A review of nanobody designs against bacterial peptide deformylase

A loop proline is the landmark of this site on bacterial peptide deformylase, the enzyme that removes the formyl group from newly made proteins. Around it lie acidic residues, a glycine-rich loop, an arginine on a strand, and a helix leading into the C-terminal tail. All structures and binding effects described here are computed, and none has been measured.

Target sequence: MAILAISKLGNPILRQKAVPLTPAEIKKASFQQLIDDMFETMYDEPGIGLAAPQVGRSQQLVVMDCPGEGGFPKTVLINPTIQFYGPEQVEGWEGCLSVDGLRGKVTRPSTVRVTGLDRNAKPFDFEASGLYAVCIQHELDHLIGKLFIDRMTDFSTLTQMDEFQKYWQKEPASVI

Starting nanobody sequence: EVQLVESGGGLVQAGGSLRLSCVASGIIVSEYLMAWYRQPPGNERDWVATIYGDGTRYADSVKGRFTVSRDNAKNTLYLQMNSLEPEDTATYYCWDKLFRIWGQGTLVTVSS

Here is the predicted structure of the unmutated complex.
């Protein structure tokens, strides 16, 4: 297992539309190794989500894991599509391994229904809410070349981490 | 001001145990993703364990031997290290995801 290099803001791959995978491609040992390496890379941060463009692969693959109450299960999303956005909105602080040293407030639907393939190329269809829904939307944005900064509506909240530590200590936990 | 202060490191023989502590101020450990890392002498920092809510994850190299936990009343994160091996020799750091702050570290030396 390997720790993969993180693509940083300005790398063109972060702005590309990622390529979907066929079931045959998913089942290849090299692709399964990529999934495992992405989990190891995510844990090494640590983070709770990681998309393949962030590790230099323009493919529709996301890994996510946030254990415990208020979190979500270990999840692999391949060729994912959001089928439904719930009506309720939630605002939270987001950060990104690829937008290093910055945080910003983003408002997103608090519920989504998502479809796609799991790591065994089997279809899934489930509804997510709370942190799970926000993380799914954050990570799926990477697959269409979007970053959390593209979703911000109030740029006065775009904040360097050092300043975030000084002035925002009592805020709710960051999503990503 | 947010601070993380590790303690409990020391010299221990292989097969022994230690419990590390990380006392937090300026954050509430129960509300945020927290992690332990270690830096072996002359090497890069490696992830050890993560805790969020009541959930945990472990690096394969420590799974079954190390346990991360917290005491919310003391705002303290713990790392219980059992069946220690010489390869566990490192400076151990706690870390928080919200502010991405590191503690100063505590040295663990495991002798053969």
């Amino acid at each position: 297992m390997a720790i993969l290099a993180i693509s940083k803001l300005g790398n063109p791959i972060l702005r590309q539309k990622a390529v979907p995978l066929t079931p045959a491609e998913i089942k290849k040992a090299s692709f399964q190794q990529l999934i495992d390496d992405m989990f190891e890379t995510m844990y090494d941060e640590p983070g709770i989500g990681l998309a393949a463009p962030q590790v230099g692969r323009s493919q529709q693959l996301v890994v996510m894991d946030c254990p415990g109450e208020g979190g979500f299960p270990k999840t692999v999303l391949i060729n994912p599509t959001i089928q439904f956005y719930g009506p309720e909105q939630v605002e939270g602080w987001e950060g990104c391994l690829s937008v290093d040293g910055l945080r910003g407030k983003v408002t997103r639907p608090s519920t989504v229904r998502v479809t796609g393939l799991d790591r065994n190329a089997k279809p899934f269809d489930f509804e997510a809410s709370g942190l799970y829904a926000v993380c799914i939307q954050h990570e799926l944005d990477h697959l269409i070349g979007k970053l959390f900064i593209d979703r911000m509506t109030d740029f006065s909240t775009l904040t360097q981490m050092d300043e975030f530590q000084k002035y925002w200590q009592k805020e709710p936990a960051s999503v990503i | 001001e947010v601070q993380l202060v590790e303690s409990g490191g020391g010299l221990v023989q292989a097969g022994g145990s230690l419990r590390l502590s990380c006392v937090a101020s300026g954050i509430i450990v129960s509300e945020y993703l927290m992690a332990w890392y270690r830096q072996p002498p002359g090497n890069e920092r490696d992830w050890v364990a993560t805790i969020y809510g009541d959930g945990t994850r472990y690096a394969d190299s420590v799974k079954g031997r190390f346990t991360v936990s917290r005491d919310n009343a003391k705002n303290t994160l713990y790392l219980q290290m059992n069946s220690l091996e010489p390869e566990d020799t490192a400076t151990y750091y706690c870390w928080d995801k919200l502010f991405r702050i590191w503690g100063q570290g505590t040295l663990v030396t495991v002798s053969s």

Residues are numbered sequentially along each chain, without an antibody scheme. In the starting model, binder Leu33, Ala35, Tyr37 and Trp95 gather around that proline, target Pro46. CDR2 meets the target loop beginning at Asp65, while CDR3 reaches target Arg103 and the C-terminal region. Each design is made from the reference, the best design so far, and compared with it. The starting nanobody is the first reference.

A change is made to the binder's CDR2: G53A. The predicted outcome for binding is a steep decline. Binder Gly53 only grazes target Glu69, yet with alanine the nanobody cannot be placed reliably on the target. The turn may need a backbone shape that glycine adopts easily, or it may lack room for a methyl group.

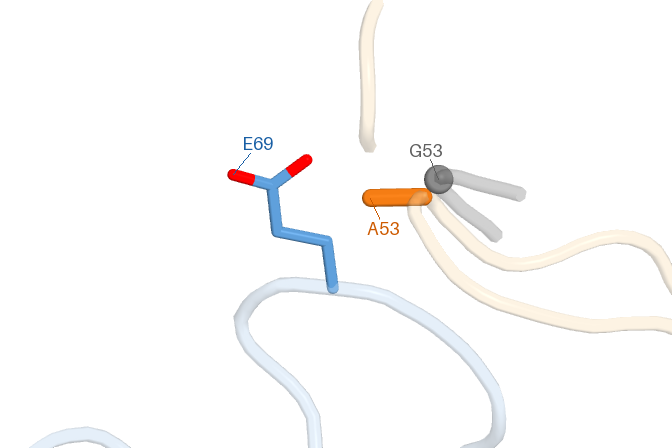
G53A is laid onto the earlier design's pose beside target Glu69, with the old side chain gray, the new one orange and the target blue. These views use one predicted model apiece and draw its polar contacts as dashes; a bond that most other predictions lack is treated as absent in the text.

Scoring of the CDR3 mutation L98F places it far below the reference in predicted binding. Binder Leu98 rests against target Phe164 and Ala173, and its backbone hydrogen-bonds to target Arg103. Phenylalanine keeps the hydrophobic character but is larger and flatter. The design has no dependable pose, so its contacts cannot explain the drop.

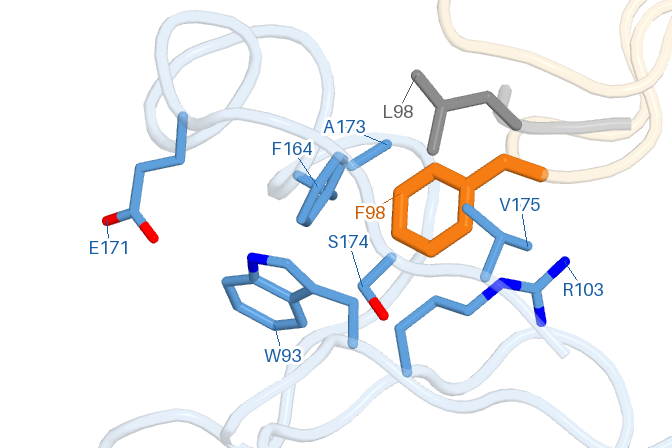
L98F is shown with target Trp93, Arg103, Phe164 and Ala173.

Variant G55Y is predicted to be strongly affinity-lowering. Binder Gly55, in CDR2, lies at the edge of contact with target Pro67 and Gly68, and the tyrosine version finds no clear binding position. As at position 53, a side chain may crowd or distort a tight turn.

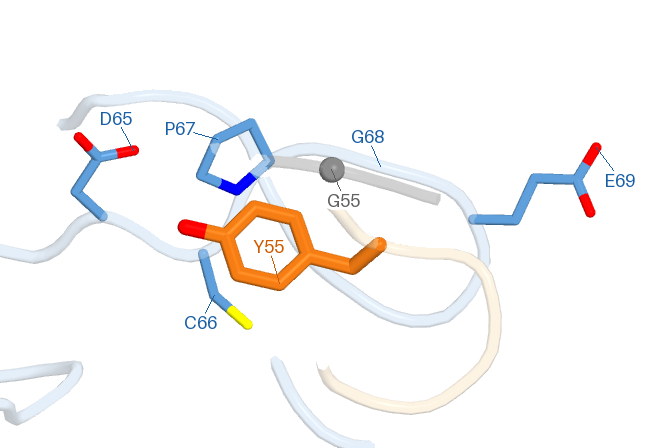
G55Y is shown beside the target loop from Asp65 to Glu69.

Two mutations are made together: G26S in CDR1 and F99N in CDR3. The computed outcome is a large decline in binding. Binder Gly26 just brushes target Gln169, whereas binder Phe99 lies against target Phe164, Gln165 and Gln169. The new complex is too uncertain to read. Losing the aromatic ring is a plausible cause, but this design does not separate the two mutations.

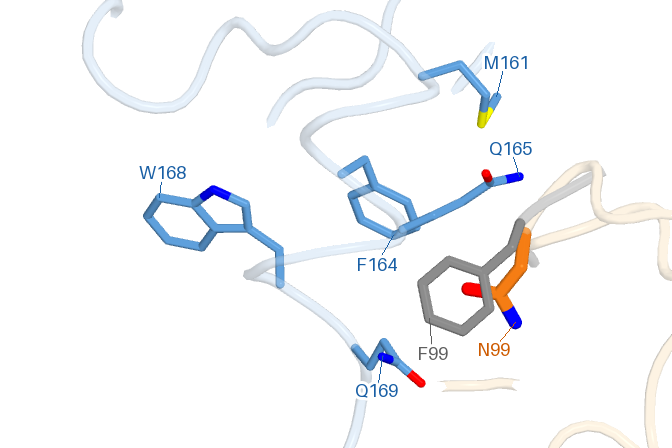
F99N is shown with target Phe164, Gln165, Trp168 and Gln169.

Modelled against the target, F99Q ranks far below the reference. Glutamine reaches farther than asparagine, but it too gives no trustworthy pose. A flexible amide is probably a poor substitute for the broad nonpolar face that binder Phe99 presents to the target helix.

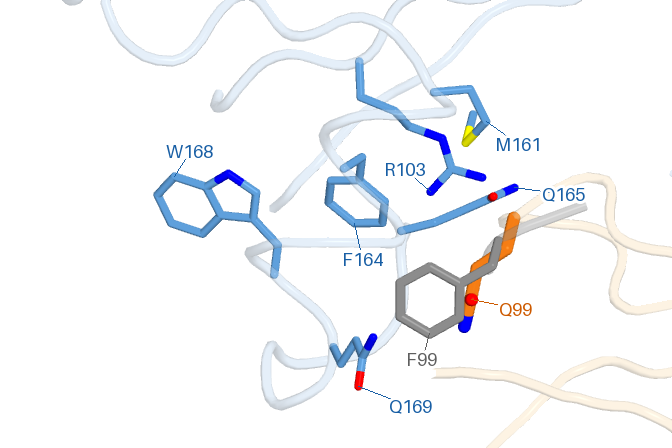
F99Q is overlaid on the earlier design's pose near target Phe164, Gln165 and Gln169.

The CDR3 variant with K97L and R100Y is expected to lower affinity sharply. In the reference, binder Lys97 hydrogen-bonds to the backbone of target Ile176 and, through its own backbone, to target Arg103. Binder Arg100 forms a salt bridge with target Glu45 and leans on Met161. With both positive charges gone, no convincing complex emerges, and either mutation could be responsible.

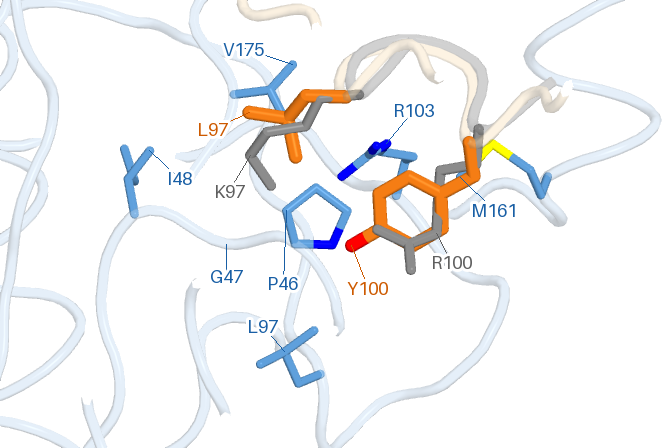
K97L and R100Y are shown with target Pro46, Ile48, Arg103 and Met161.

The binder next takes L98H. The predicted result is a large loss of binding, with no settled pose. Histidine brings a polar ring to the place where leucine meets target Phe164 and Ala173, and these nonpolar neighbours may offer little to repay the cost of stripping water from it.

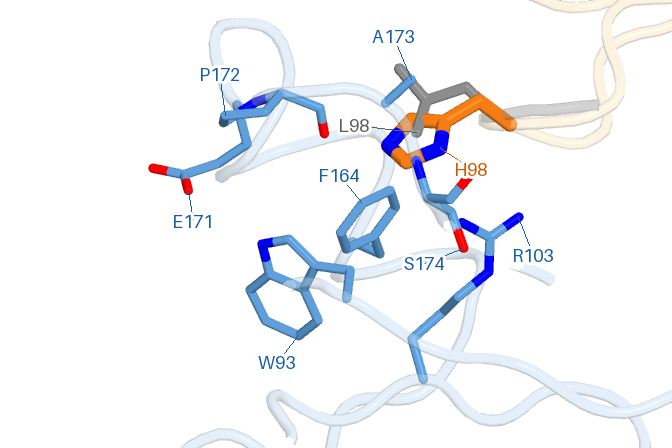
L98H is laid onto the earlier design's pose among target Trp93, Arg103, Phe164 and Ala173.

Scoring of G55T with L98I puts predicted binding far below the reference. Both mutations introduce a branch close to the backbone, one in the CDR2 turn near target Pro67 and the other where CDR3 hydrogen-bonds to target Arg103. Either could strain its loop, but the pose is too doubtful to say which.

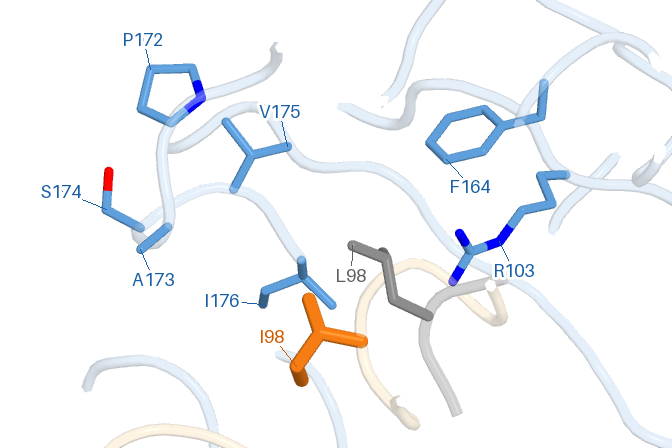
L98I is shown with target Arg103, Phe164 and the tail from Pro172 to Ile176.

Variant L98Y is computed to be strongly affinity-lowering. Tyrosine adds bulk and a hydroxyl where leucine fits against target Phe164 and Ala173. No reliable arrangement replaces those contacts, so it is unclear whether size or polarity matters more.

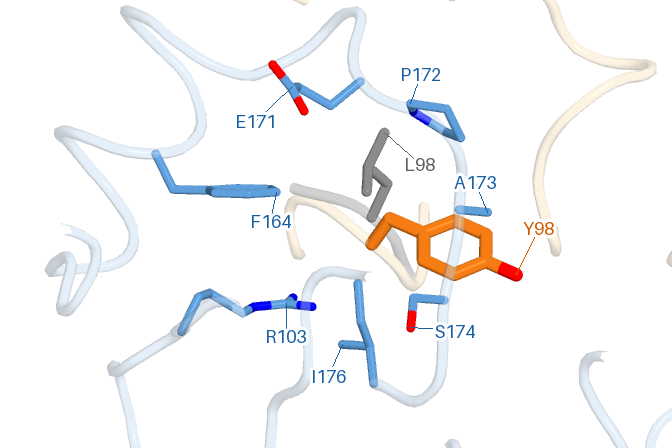
L98Y is shown with target Arg103, Phe164, Glu171 and Ala173.

Another change is made to CDR3: F99I. The modelled outcome is a steep decline in binding, and the nanobody's placement becomes uncertain. Isoleucine is hydrophobic, so nonpolar character alone seems insufficient. Together with F99Q, this suggests that the surface formed by target Phe164, Gln165 and Gln169 prefers the reach and flatness of a ring.

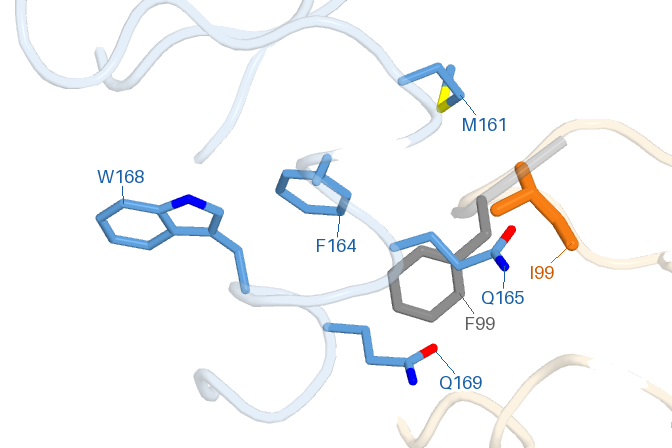
F99I is shown with target Met161, Phe164, Gln165, Trp168 and Gln169.

The prediction for A35Y, at the end of CDR1, falls far below the reference. Binder Ala35 touches target Pro46 alongside the bulkier binder residues Tyr37 and Trp95. The mutant has no credible pose, probably because another ring overfills the space that receives the proline.

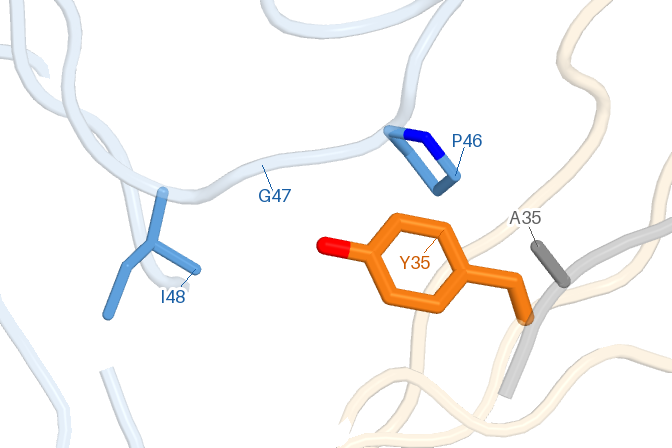
A35Y is shown with target Pro46, Gly47 and Ile48.

The variant combining R57H and L98F is predicted to lower affinity greatly. Binder Arg57, in CDR2, forms a salt bridge with target Asp65 and lies against Tyr43 and Pro67. Histidine is shorter and mostly neutral, so it is unlikely to keep that bridge. The pose is unresolved, but so is that of L98F alone, and the effect of R57H cannot be read separately.

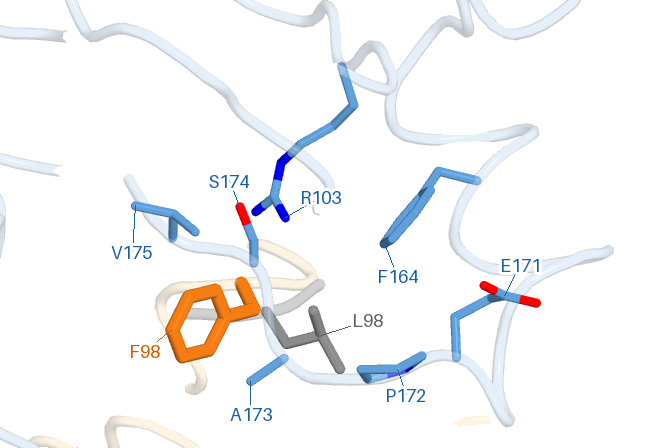
L98F is overlaid on the earlier design's pose with target Arg103, Phe164, Ala173 and Val175.

The binder receives G55L and R100G together. The expected outcome is a large decline in binding, with no well-defined complex. Leucine adds bulk near target Pro67 and Gly68, while glycine removes the side chain that reaches target Glu45 and Met161 and may loosen CDR3. The loss could come from either site.

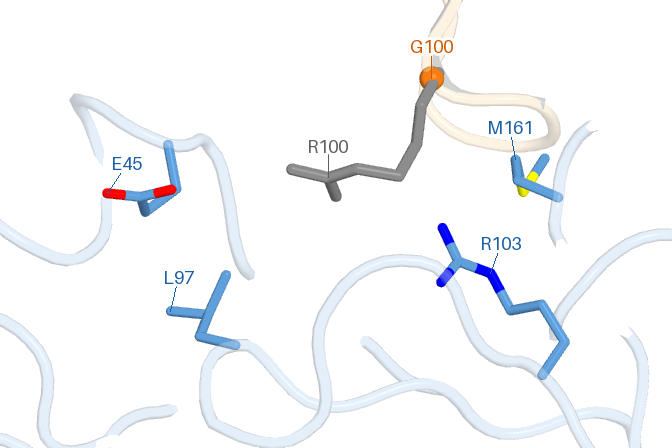
R100G is shown with target Glu45, Leu97, Arg103 and Met161.

Variant L98M with F99S is computed to be strongly affinity-lowering and has no reliable pose. Both original side chains touch target Phe164. Methionine is more flexible than leucine, and serine gives up the ring at position 99. The result fits the other replacements of binder Phe99, though neither mutation is isolated.

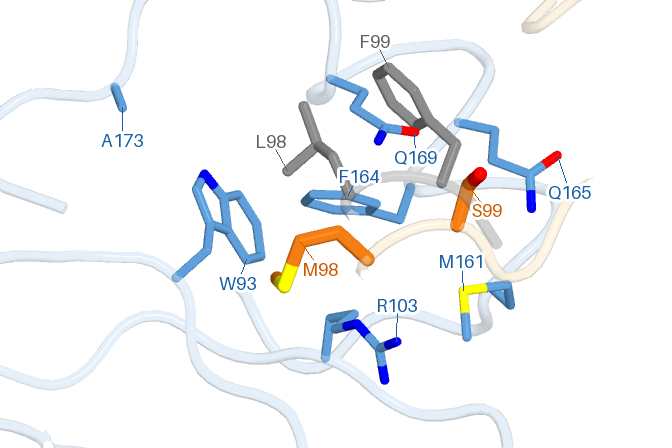
L98M and F99S are shown with target Trp93, Arg103, Phe164, Gln165 and Ala173.

Scoring of L98F with R100E places it above the reference in predicted binding, and both mutations are carried forward. Binder Phe98 keeps the backbone hydrogen bond to target Arg103 and the contacts with Phe164 and Ala173, and it also reaches target Trp93, Ser174 and Val175. Binder Glu100 still rests on target Met161, but its salt bridge is with Arg103 instead of Glu45. The backbone of binder Glu1 also gains a hydrogen bond to target Gln169.

Since L98F alone fares far worse, R100E makes the difference when Phe98 is present. One reading is that pairing with target Arg103, instead of bringing another positive charge near it, steadies CDR3 enough to seat the larger ring. Whether R100E would help with leucine still at position 98 is untested.

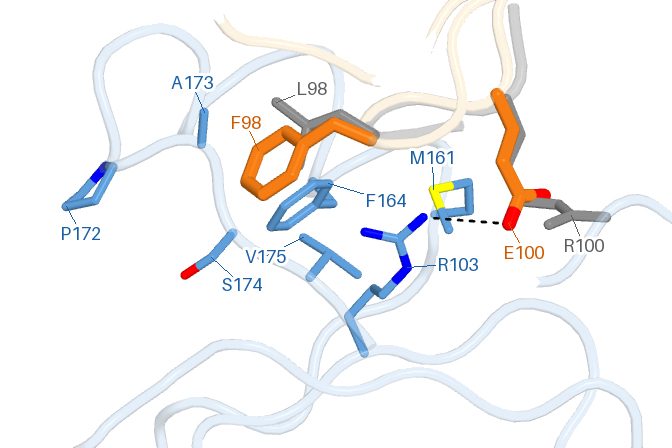
L98F and R100E are shown with target Arg103, Met161, Phe164 and the tail from Pro172 to Val175.

Variant E31D with R57H is predicted to be strongly affinity-lowering relative to this new reference. Binder Glu31, in CDR1, makes only glancing contact with target Ala173, while binder Arg57 bridges to target Asp65 and lies on Pro67. The mutant cannot be positioned with confidence. Loss of the salt bridge is a reasonable suspicion, though the mutations are not separated.

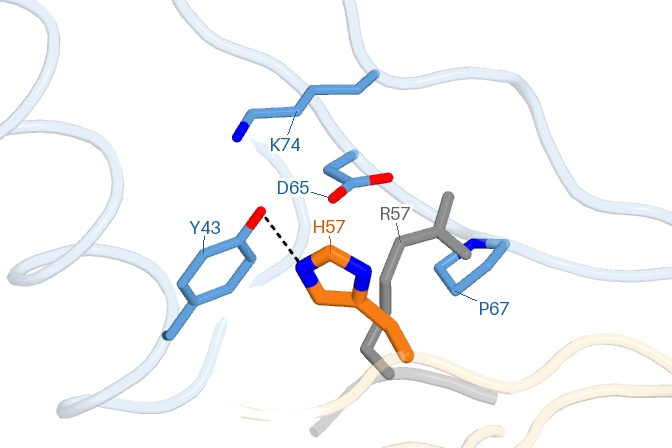
R57H is shown with target Tyr43, Asp65, Pro67 and Lys74.

A change is made to CDR1: Y32N. The predicted outcome for binding is an improvement, and this design becomes the reference. Binder Tyr32 sits against target Ala173, which the smaller Asn32 hardly reaches. Elsewhere, binder Tyr52 gains contact with target Gly71, and binder Glu1 loses its hydrogen bond to target Gln169. The local contacts do not explain the gain, although removing the ring may let the nanobody settle differently.

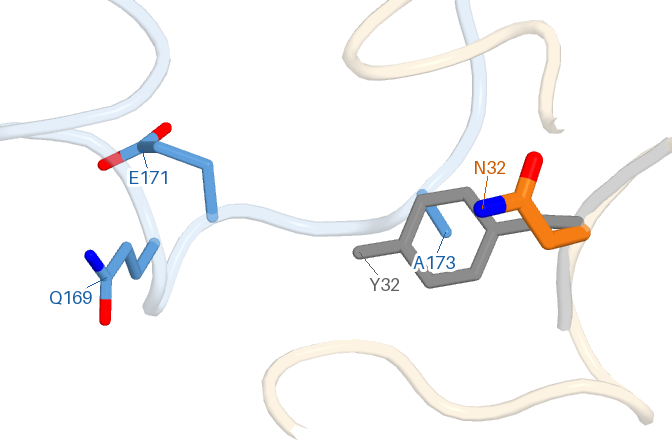
Y32N is shown with target Gln169, Glu171 and Ala173.

Scoring of R57K with I101V puts predicted binding far below the reference. Binder Lys57 retains the salt bridge to target Asp65 and the contact with Pro67, and binder Val101, in CDR3, still meets target Gln165. The contacts therefore leave the drop unexplained. Arginine's broad charged group or isoleucine's extra carbon may give a closer fit.

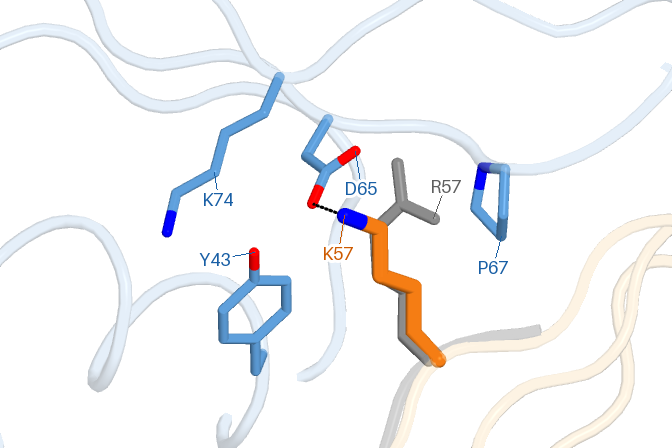
R57K is shown with target Tyr43, Asp65, Pro67 and Lys74.

The best design overall carries Y32N, L98F and R100E. Its predicted binding is far better than that of the starting nanobody, and its interface is modelled with confidence.

Final nanobody sequence: EVQLVESGGGLVQAGGSLRLSCVASGIIVSENLMAWYRQPPGNERDWVATIYGDGTRYADSVKGRFTVSRDNAKNTLYLQMNSLEPEDTATYYCWDKFFEIWGQGTLVTVSS

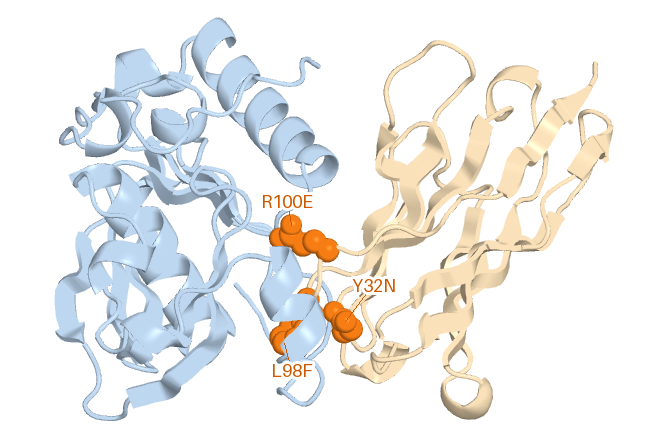
The whole final complex is shown with the target pale blue, the binder pale orange and the side chains that differ from the start as orange spheres.

Taken together, the predictions favor a CDR3 that holds target Arg103 through the backbones of binder Lys97 and Phe98 and an acidic side chain at position 100. They favor phenylalanine at 99 against the target helix, and phenylalanine at 98 against the tail only in company with binder Glu100. Binder Arg57, opposite target Asp65, and binder Ile101, against target Gln165, are best kept, since even a conservative change to the pair fares poorly. Target Pro46 is met by binder Tyr37 and Trp95, with a small residue at 35, and asparagine is preferred to tyrosine at 32. The predictions argue against adding side chains at binder Gly53 or Gly55, bulk at 35, polar rings at 98 in the starting background, and loss of the ring at 99.